The surface to be covered is a group of β-strands and neighboring loops on an S1 motif domain of the rRNA biogenesis protein RRP5 from Arabidopsis thaliana. It mixes hydrophobic side chains with positively charged arginines and lysines. Our binder is a 121-residue nanobody. All structures and outcomes here are computed predictions, and none comes from an experiment.

Target sequence: GDMISGRIRRVEPFGLFIDIDQTGMVGLCHISQLSDDRMENVQARYKAGESVRAKILKLDEEKKRISLGMK

Starting nanobody: QVQLVETGGGLVQPGGSLRLSCTASGFTFSDYLMHWVRQAPGKGLEWLSGITGEDGTAFYADSVKGRFTISRDNAKNTLYLQMNSLQPDDTAVYFCAKENDDWRERGFGYWGQGTQVTVSS

Folding the sequences together gives this model.
Amino acid sequence: GDMISGRIRRVEPFGLFIDIDQTGMVGLCHISQLSDDRMENVQARYKAGESVRAKILKLDEEKKRISLGMK
Amino acid sequence: QVQLVETGGGLVQPGGSLRLSCTASGFTFSDYLMHWVRQAPGKGLEWLSGITGEDGTAFYADSVKGRFTISRDNAKNTLYLQMNSLQPDDTAVYFCAKENDDWRERGFGYWGQGTQVTVSS
């Protein structure tokens, strides 16, 4: 999948919702895709507004959903 | 109209097991990430586990990893939570939740009425 850049829109216990730059779309990076290992406290490691880069894992154009990876 | 109905709660002794079920209707179940969350007396909501739609990738909060197993049966529109090694701190109302259609919205979009789990001697 392609790389994108974005900003963290919000942090949830199960992952990061990311505003993808220049698209108006929001992607989700599940906690299993943030690290290969033990990501114990996602909310302590990331905060809203932070710039990130991510890889597109799945794209569902019909539902406008993008799954992201940050490993 | 989205409906989620949790069942399988009850009273169990410490160390025991329960399997919760959540029957879904009103949406294409296999398209959505589904979650289990709980609320203990006097506490806020605690996210426990989630599972992706078609490929079934599961993830867990550290507090339940190794004891709870999330699964789904897309043919039956049913989400499951197998809970093992239950302890009194697991006492709570357990809710099944569907992710929001619009990921810009905060929180869980839809959730059921909940099922009570009580772990006590």

Numbering runs sequentially along each chain and follows no antibody scheme. Each mutant is made from, and compared with, the best design so far, which we call the template.

The mutant with tyrosine in place of Trp103, in CDR3, is predicted to bind more avidly than the starting template. The starting nanobody cannot be placed reliably on the target. Tyr103, by contrast, lies against target Phe17, Val26, Gly27, Leu28 and Arg65, with a backbone hydrogen bond to Arg10. A smaller ring with a polar tip plausibly suits this hydrophobic patch edged by charge. The mutant becomes the template.

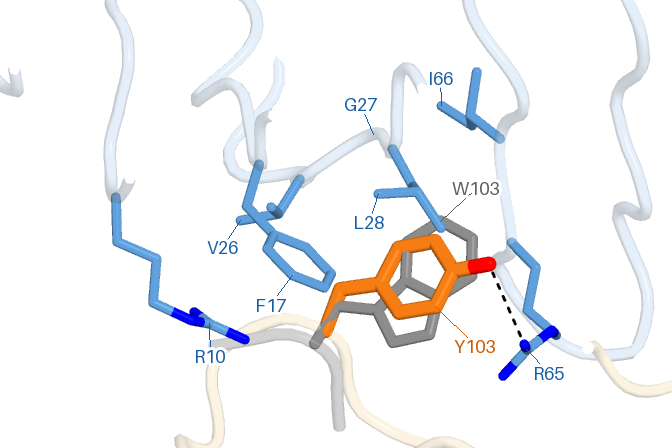
Tyrosine (orange, new) in place of Trp103 (gray, old), with target residues in blue, including Phe17, Val26, Leu28 and Arg65. These views use one predicted model apiece and draw its polar contacts as dashes; the text goes by what most predictions agree on, which may be fewer bonds.

Arginine in place of Glu99, in CDR3, has a strongly unfavorable predicted effect on binding. Glu99 forms a salt bridge with target Arg65, whereas the mutant has no dependable binding geometry. The likely cause is that reversing the charge turns attraction into repulsion.

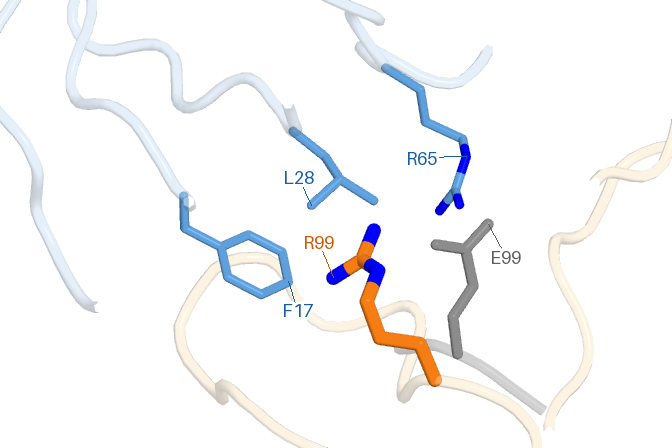
Arginine in place of Glu99, laid onto the template's pose beside target Phe17, Leu28 and Arg65.

If the binder is given histidine in place of Tyr32, in CDR1, and phenylalanine in place of Tyr103, it is expected to bind far worse. Both tyrosines touch target Arg65 in the template, and without them no convincing complex emerges. Either the smaller ring at 32 or the missing hydroxyl at 103 could be responsible.

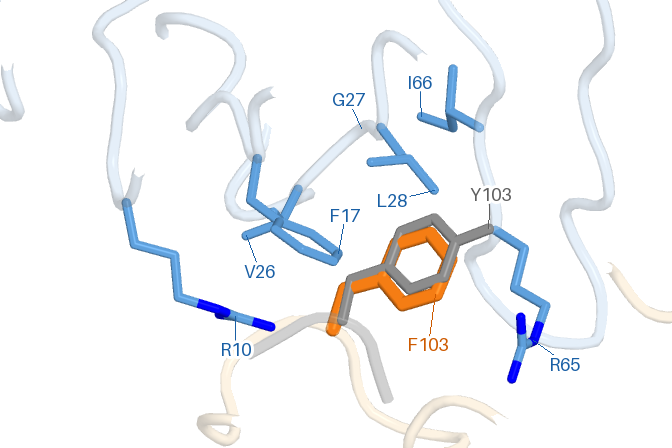
Phenylalanine in place of Tyr103, near target Phe17, Val26, Leu28 and Arg65.

Carrying aspartate in place of Glu99 and isoleucine in place of Glu105, both in CDR3, the binder forms a much weaker predicted interaction than the template. The original residues supply the salt bridge to target Arg65 and a backbone hydrogen bond to Arg10, respectively. The mutant's placement is uncertain. A shorter acid may fail to reach its partner, but this pair alone cannot assign blame.

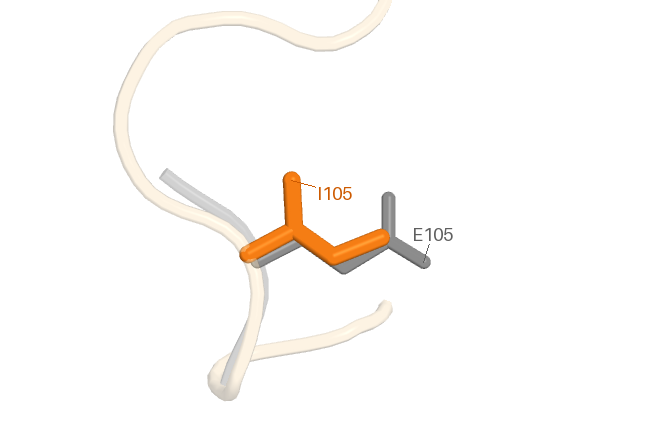
Isoleucine in place of Glu105, laid onto the template's pose, with no target residue near enough to draw.

The mutant with tyrosine in place of Thr57, in CDR2, is expected to bind about as well as the template. Threonine only grazes target His30 and Ser32, while tyrosine rests against Ser32. Covering this small polar residue apparently adds little, and the template keeps threonine.

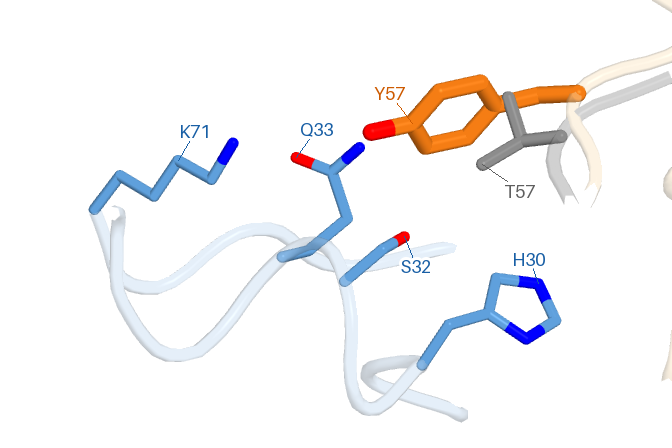
Tyrosine in place of Thr57, near target His30, Ser32, Gln33 and Lys71.

Asparagine in place of Phe59, in CDR2, together with glutamate in place of Arg106, in CDR3, has a favorable predicted effect. Phe59 contacts target Phe14, His30 and Ile31, of which asparagine keeps only Ile31. Glu106 settles against target Arg10, which Arg106 merely brushes, and an acid should be a better neighbor for that positive charge.

Elsewhere, binder Leu33 gains contact with target Phe14, and binder Asp62 no longer sits against the like-charged target Glu40. Binder Arg104 trades a hydrogen bond to the backbone of target Gly24 for a backbone hydrogen bond to Arg9. The benefit could come from either mutation or both, and both enter the template.

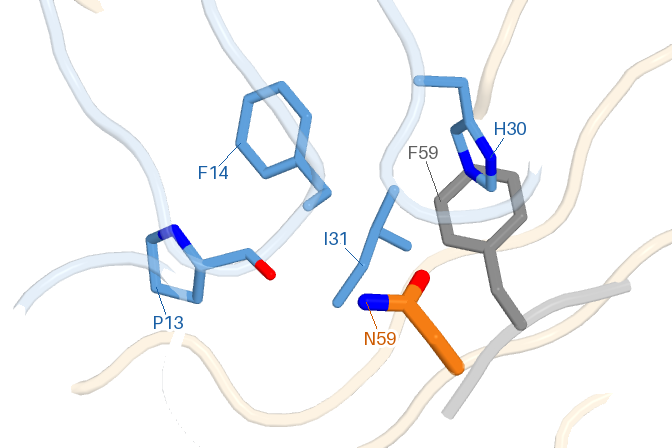
Asparagine in place of Phe59, near target Pro13, Phe14, His30 and Ile31.

Given aspartate in place of Tyr32, the binder is predicted to bind worse. The ring's packing against target Arg65 gives way to salt bridges with Lys63 and Arg65, and binder Asp101 also pairs with Arg65. However, binder Glu99 loses its own bridge, binder Lys98 comes close to the like-charged Arg65, and binder Glu106 leaves target Arg10. New salt bridges, it seems, need not repay the disruption of an existing network.

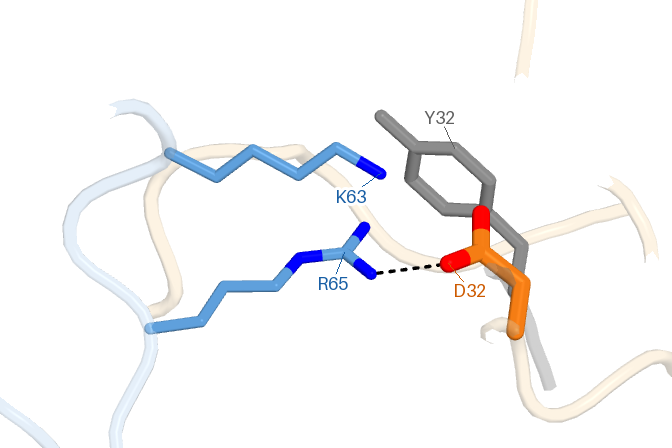
Aspartate in place of Tyr32, beside target Lys63 and Arg65.

With leucine in place of Glu105, the binder's modelled interaction roughly matches the template's. Both residues hydrogen-bond to target Arg10 through their backbone, which probably explains why the side chain matters little. Glu105 stays.

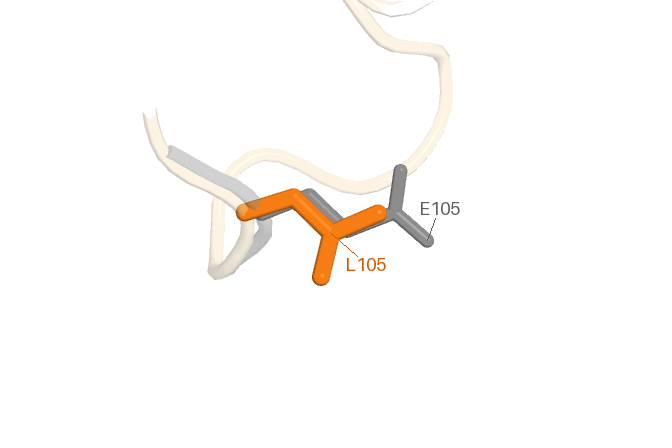
Leucine in place of Glu105, with no target residue close enough to show.

The mutant with tryptophan in place of Tyr103 is predicted to bind less avidly than the template. Tryptophan touches the same target patch and keeps the backbone hydrogen bond to Arg10, so its own contacts do not explain the decline. Binder Glu106 does lose its packing against Arg10, perhaps because the larger ring shifts CDR3.

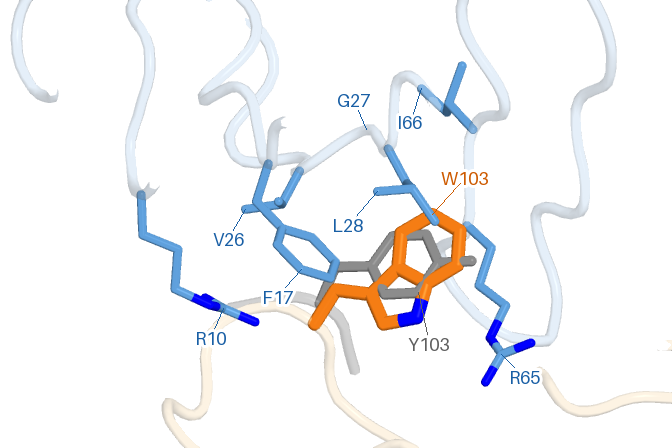
Tryptophan in place of Tyr103, near target Arg10, Phe17, Leu28 and Arg65.

For valine in place of Glu54, in CDR2, combined with arginine in place of Tyr103, the computed effect is strongly unfavorable. In the template, Glu54 forms a salt bridge with target Lys58 and Tyr103 covers the hydrophobic patch. The mutant finds no reliable position. Removing an acid and adding a positive charge could each hurt on so basic a surface.

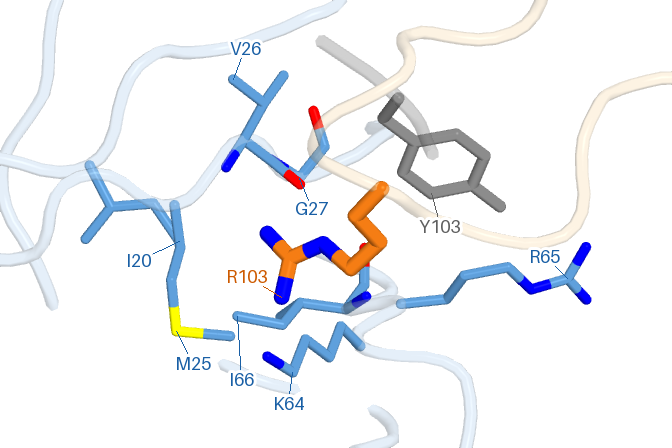
Arginine in place of Tyr103, laid onto the template's pose near target Val26, Gly27, Lys64 and Arg65.

If the binder receives aspartate in place of Glu54, it is expected to bind much as before. The salt bridge to target Lys58 disappears, and the shorter acid makes no lasting contact, which suggests that this bridge contributes little. The template is unchanged.

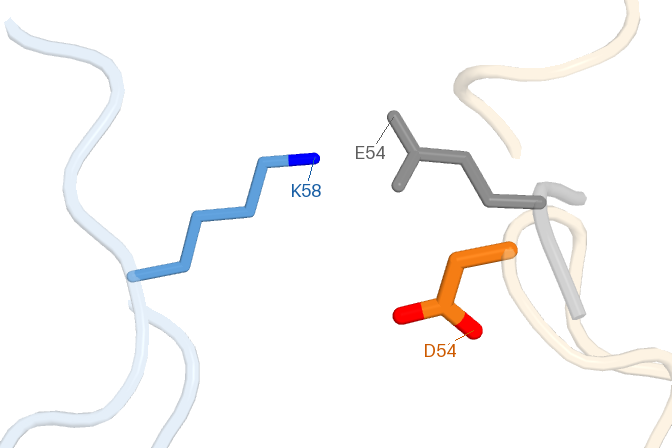
Aspartate in place of Glu54, with target Lys58.

Carrying glycine in place of Tyr32 and isoleucine in place of Leu33, the binder has a far weaker predicted interaction. In the template, Tyr32 leans on target Arg65 and Leu33 on Phe14 and His30, but the mutant cannot be placed with confidence. Glycine removes a ring and loosens the backbone, while isoleucine branches closer to the main chain. Either might unsettle CDR1.

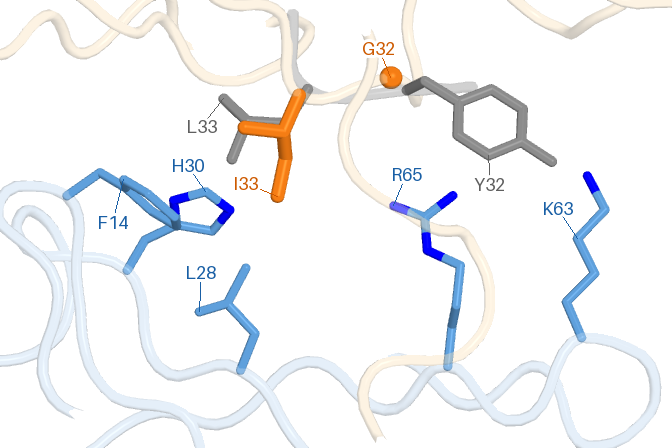
Glycine in place of Tyr32 and isoleucine in place of Leu33, near target Phe14, Leu28, His30, Lys63 and Arg65.

The mutant with aspartate in place of Glu99, this time alone, is expected to bind far less avidly than the template. The complex with its salt bridge to target Arg65 gives way to an uncertain arrangement. Since the charge is preserved and the side chain is just one methylene shorter, reach appears critical. This mutation could also suffice to explain the earlier result with isoleucine at 105.

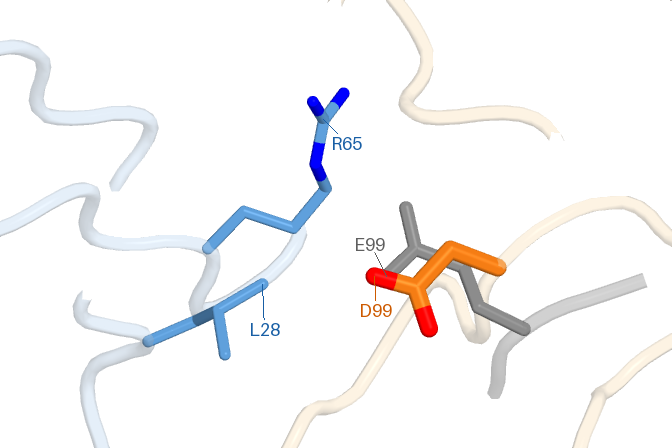
Aspartate in place of Glu99, near target Leu28 and Arg65.

Phenylalanine in place of Asn59, together with tryptophan in place of Tyr103, is strongly unfavorable for predicted binding. Phe59 regains target Phe14 and His30, Trp103 keeps the tyrosine's contacts, and binder Asp101 adds a backbone hydrogen bond to target Arg65. Yet binder Asp62 again approaches target Glu40, and binder Glu106 loses target Arg10. The decline exceeds that with tryptophan alone, suggesting that Asn59 helps, possibly by keeping those acids apart.

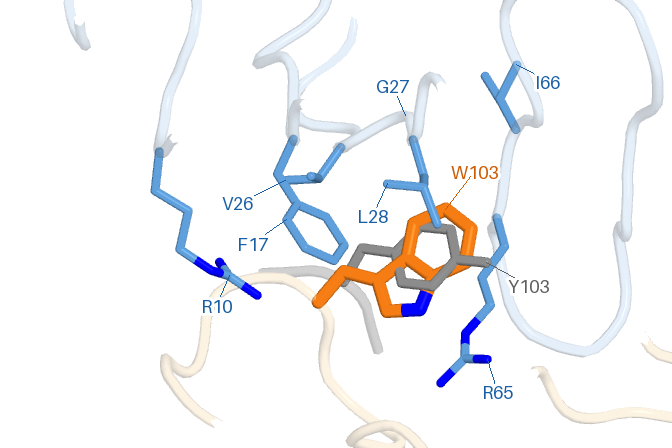
Tryptophan in place of Tyr103 in the double mutant, near target Arg10, Phe17, Leu28 and Arg65.

If the present template is given tyrosine in place of Thr57, it is predicted to bind better. Where threonine skims target His30 and Ser32, the ring now lies against both, and the tyrosine hydrogen-bonds to Arg38. This apparently outweighs losing the contact of binder Asn59 with target Ile31 and the backbone hydrogen bond of binder Tyr103 to target Arg10. The same mutation is neutral alongside Phe59 and Arg106, so its value seems to depend on context. This mutant becomes the template.

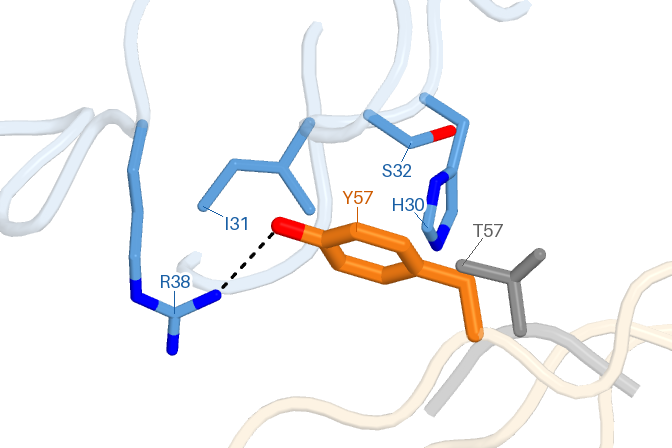
Tyrosine in place of Thr57, near target His30, Ile31, Ser32 and Arg38.

With tyrosine in place of Asp101, in CDR3, the modelled interaction is much weaker than the template's. Aspartate hardly reaches target Lys63 and Arg65, whereas tyrosine contacts Phe17, Leu28 and Arg65 and hydrogen-bonds to the Ile66 backbone. But binder Tyr103 gives up packing against target Phe17 and Val26 for contact with Met25 and a main-chain hydrogen bond with Val26. Binder Asn100 also loses its backbone hydrogen bond to Arg65, although binder Asp102 gains target Lys64. The new ring seems to compete with Tyr103 for the same patch.

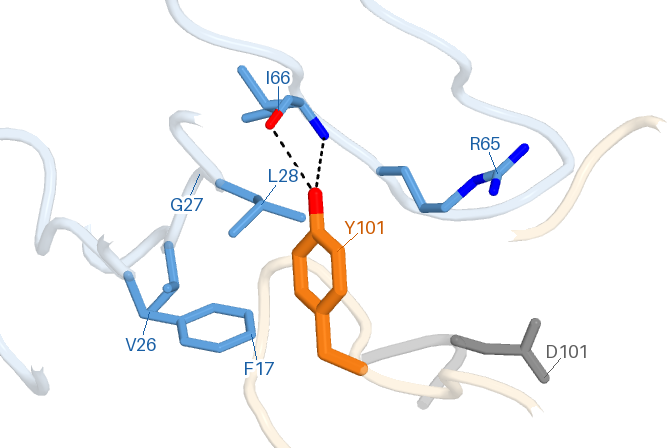
Tyrosine in place of Asp101, near target Phe17, Leu28, Arg65 and Ile66.

The mutant with lysine in place of Tyr103 is predicted to bind far less avidly. In this template, Tyr103 covers the hydrophobic patch and hydrogen-bonds to target Arg65. With lysine, no trustworthy complex is found. A flexible, positive side chain is probably a poor substitute for a ring beside an arginine.

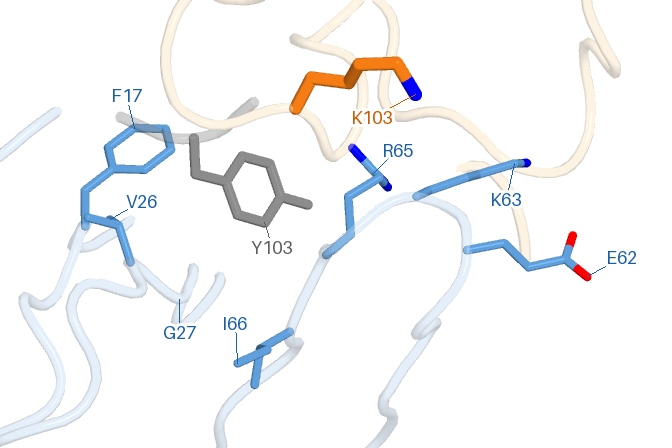
Lysine in place of Tyr103, laid onto the template's pose near target Phe17, Val26, Lys63 and Arg65.

The best design overall carries Tyr57, Asn59, Tyr103 and Glu106. It is predicted to bind far better than the starting nanobody, with moderate confidence in the modelled interface.

Final sequence: QVQLVETGGGLVQPGGSLRLSCTASGFTFSDYLMHWVRQAPGKGLEWLSGITGEDGYANYADSVKGRFTISRDNAKNTLYLQMNSLQPDDTAVYFCAKENDDYREEGFGYWGQGTQVTVSS

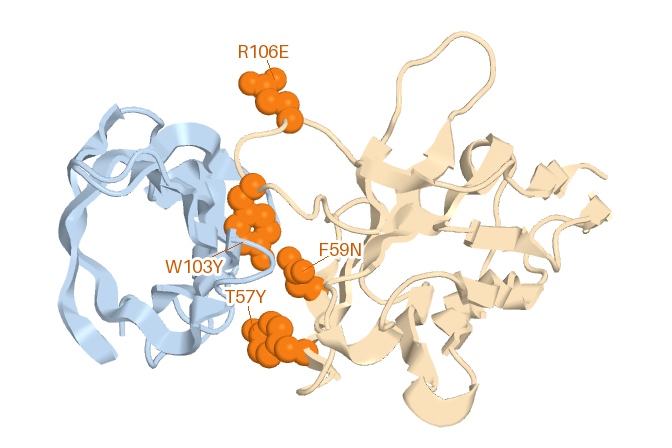
The final complex, with the target pale blue, the binder pale orange and the side chains that differ from the start as orange spheres.

Against this target, the predictions favor an interface built on binder Tyr103, over target Phe17, Val26 and Leu28, and binder Glu99, an acid long enough to reach target Arg65. In CDR1, they favor keeping the Tyr32 ring against Arg65 and the hydrophobic Leu33 against target Phe14 and His30, although Leu33 is never varied alone. They also favor the small, polar Asn59, which ends up hydrogen-bonded to the backbone of target Pro13, paired with the acidic Glu106 beside target Arg10. In that setting, binder Tyr57 usefully reaches target Arg38. Binder positions 54 and 105 appear more forgiving, accepting aspartate and leucine respectively.

The predictions argue against positive charge at binder positions 99 or 103, a shorter acid at 99, tryptophan at 103, aspartate at 32 and a competing ring at 101. Added contacts seem to help only when Tyr103 and Glu99 keep their places.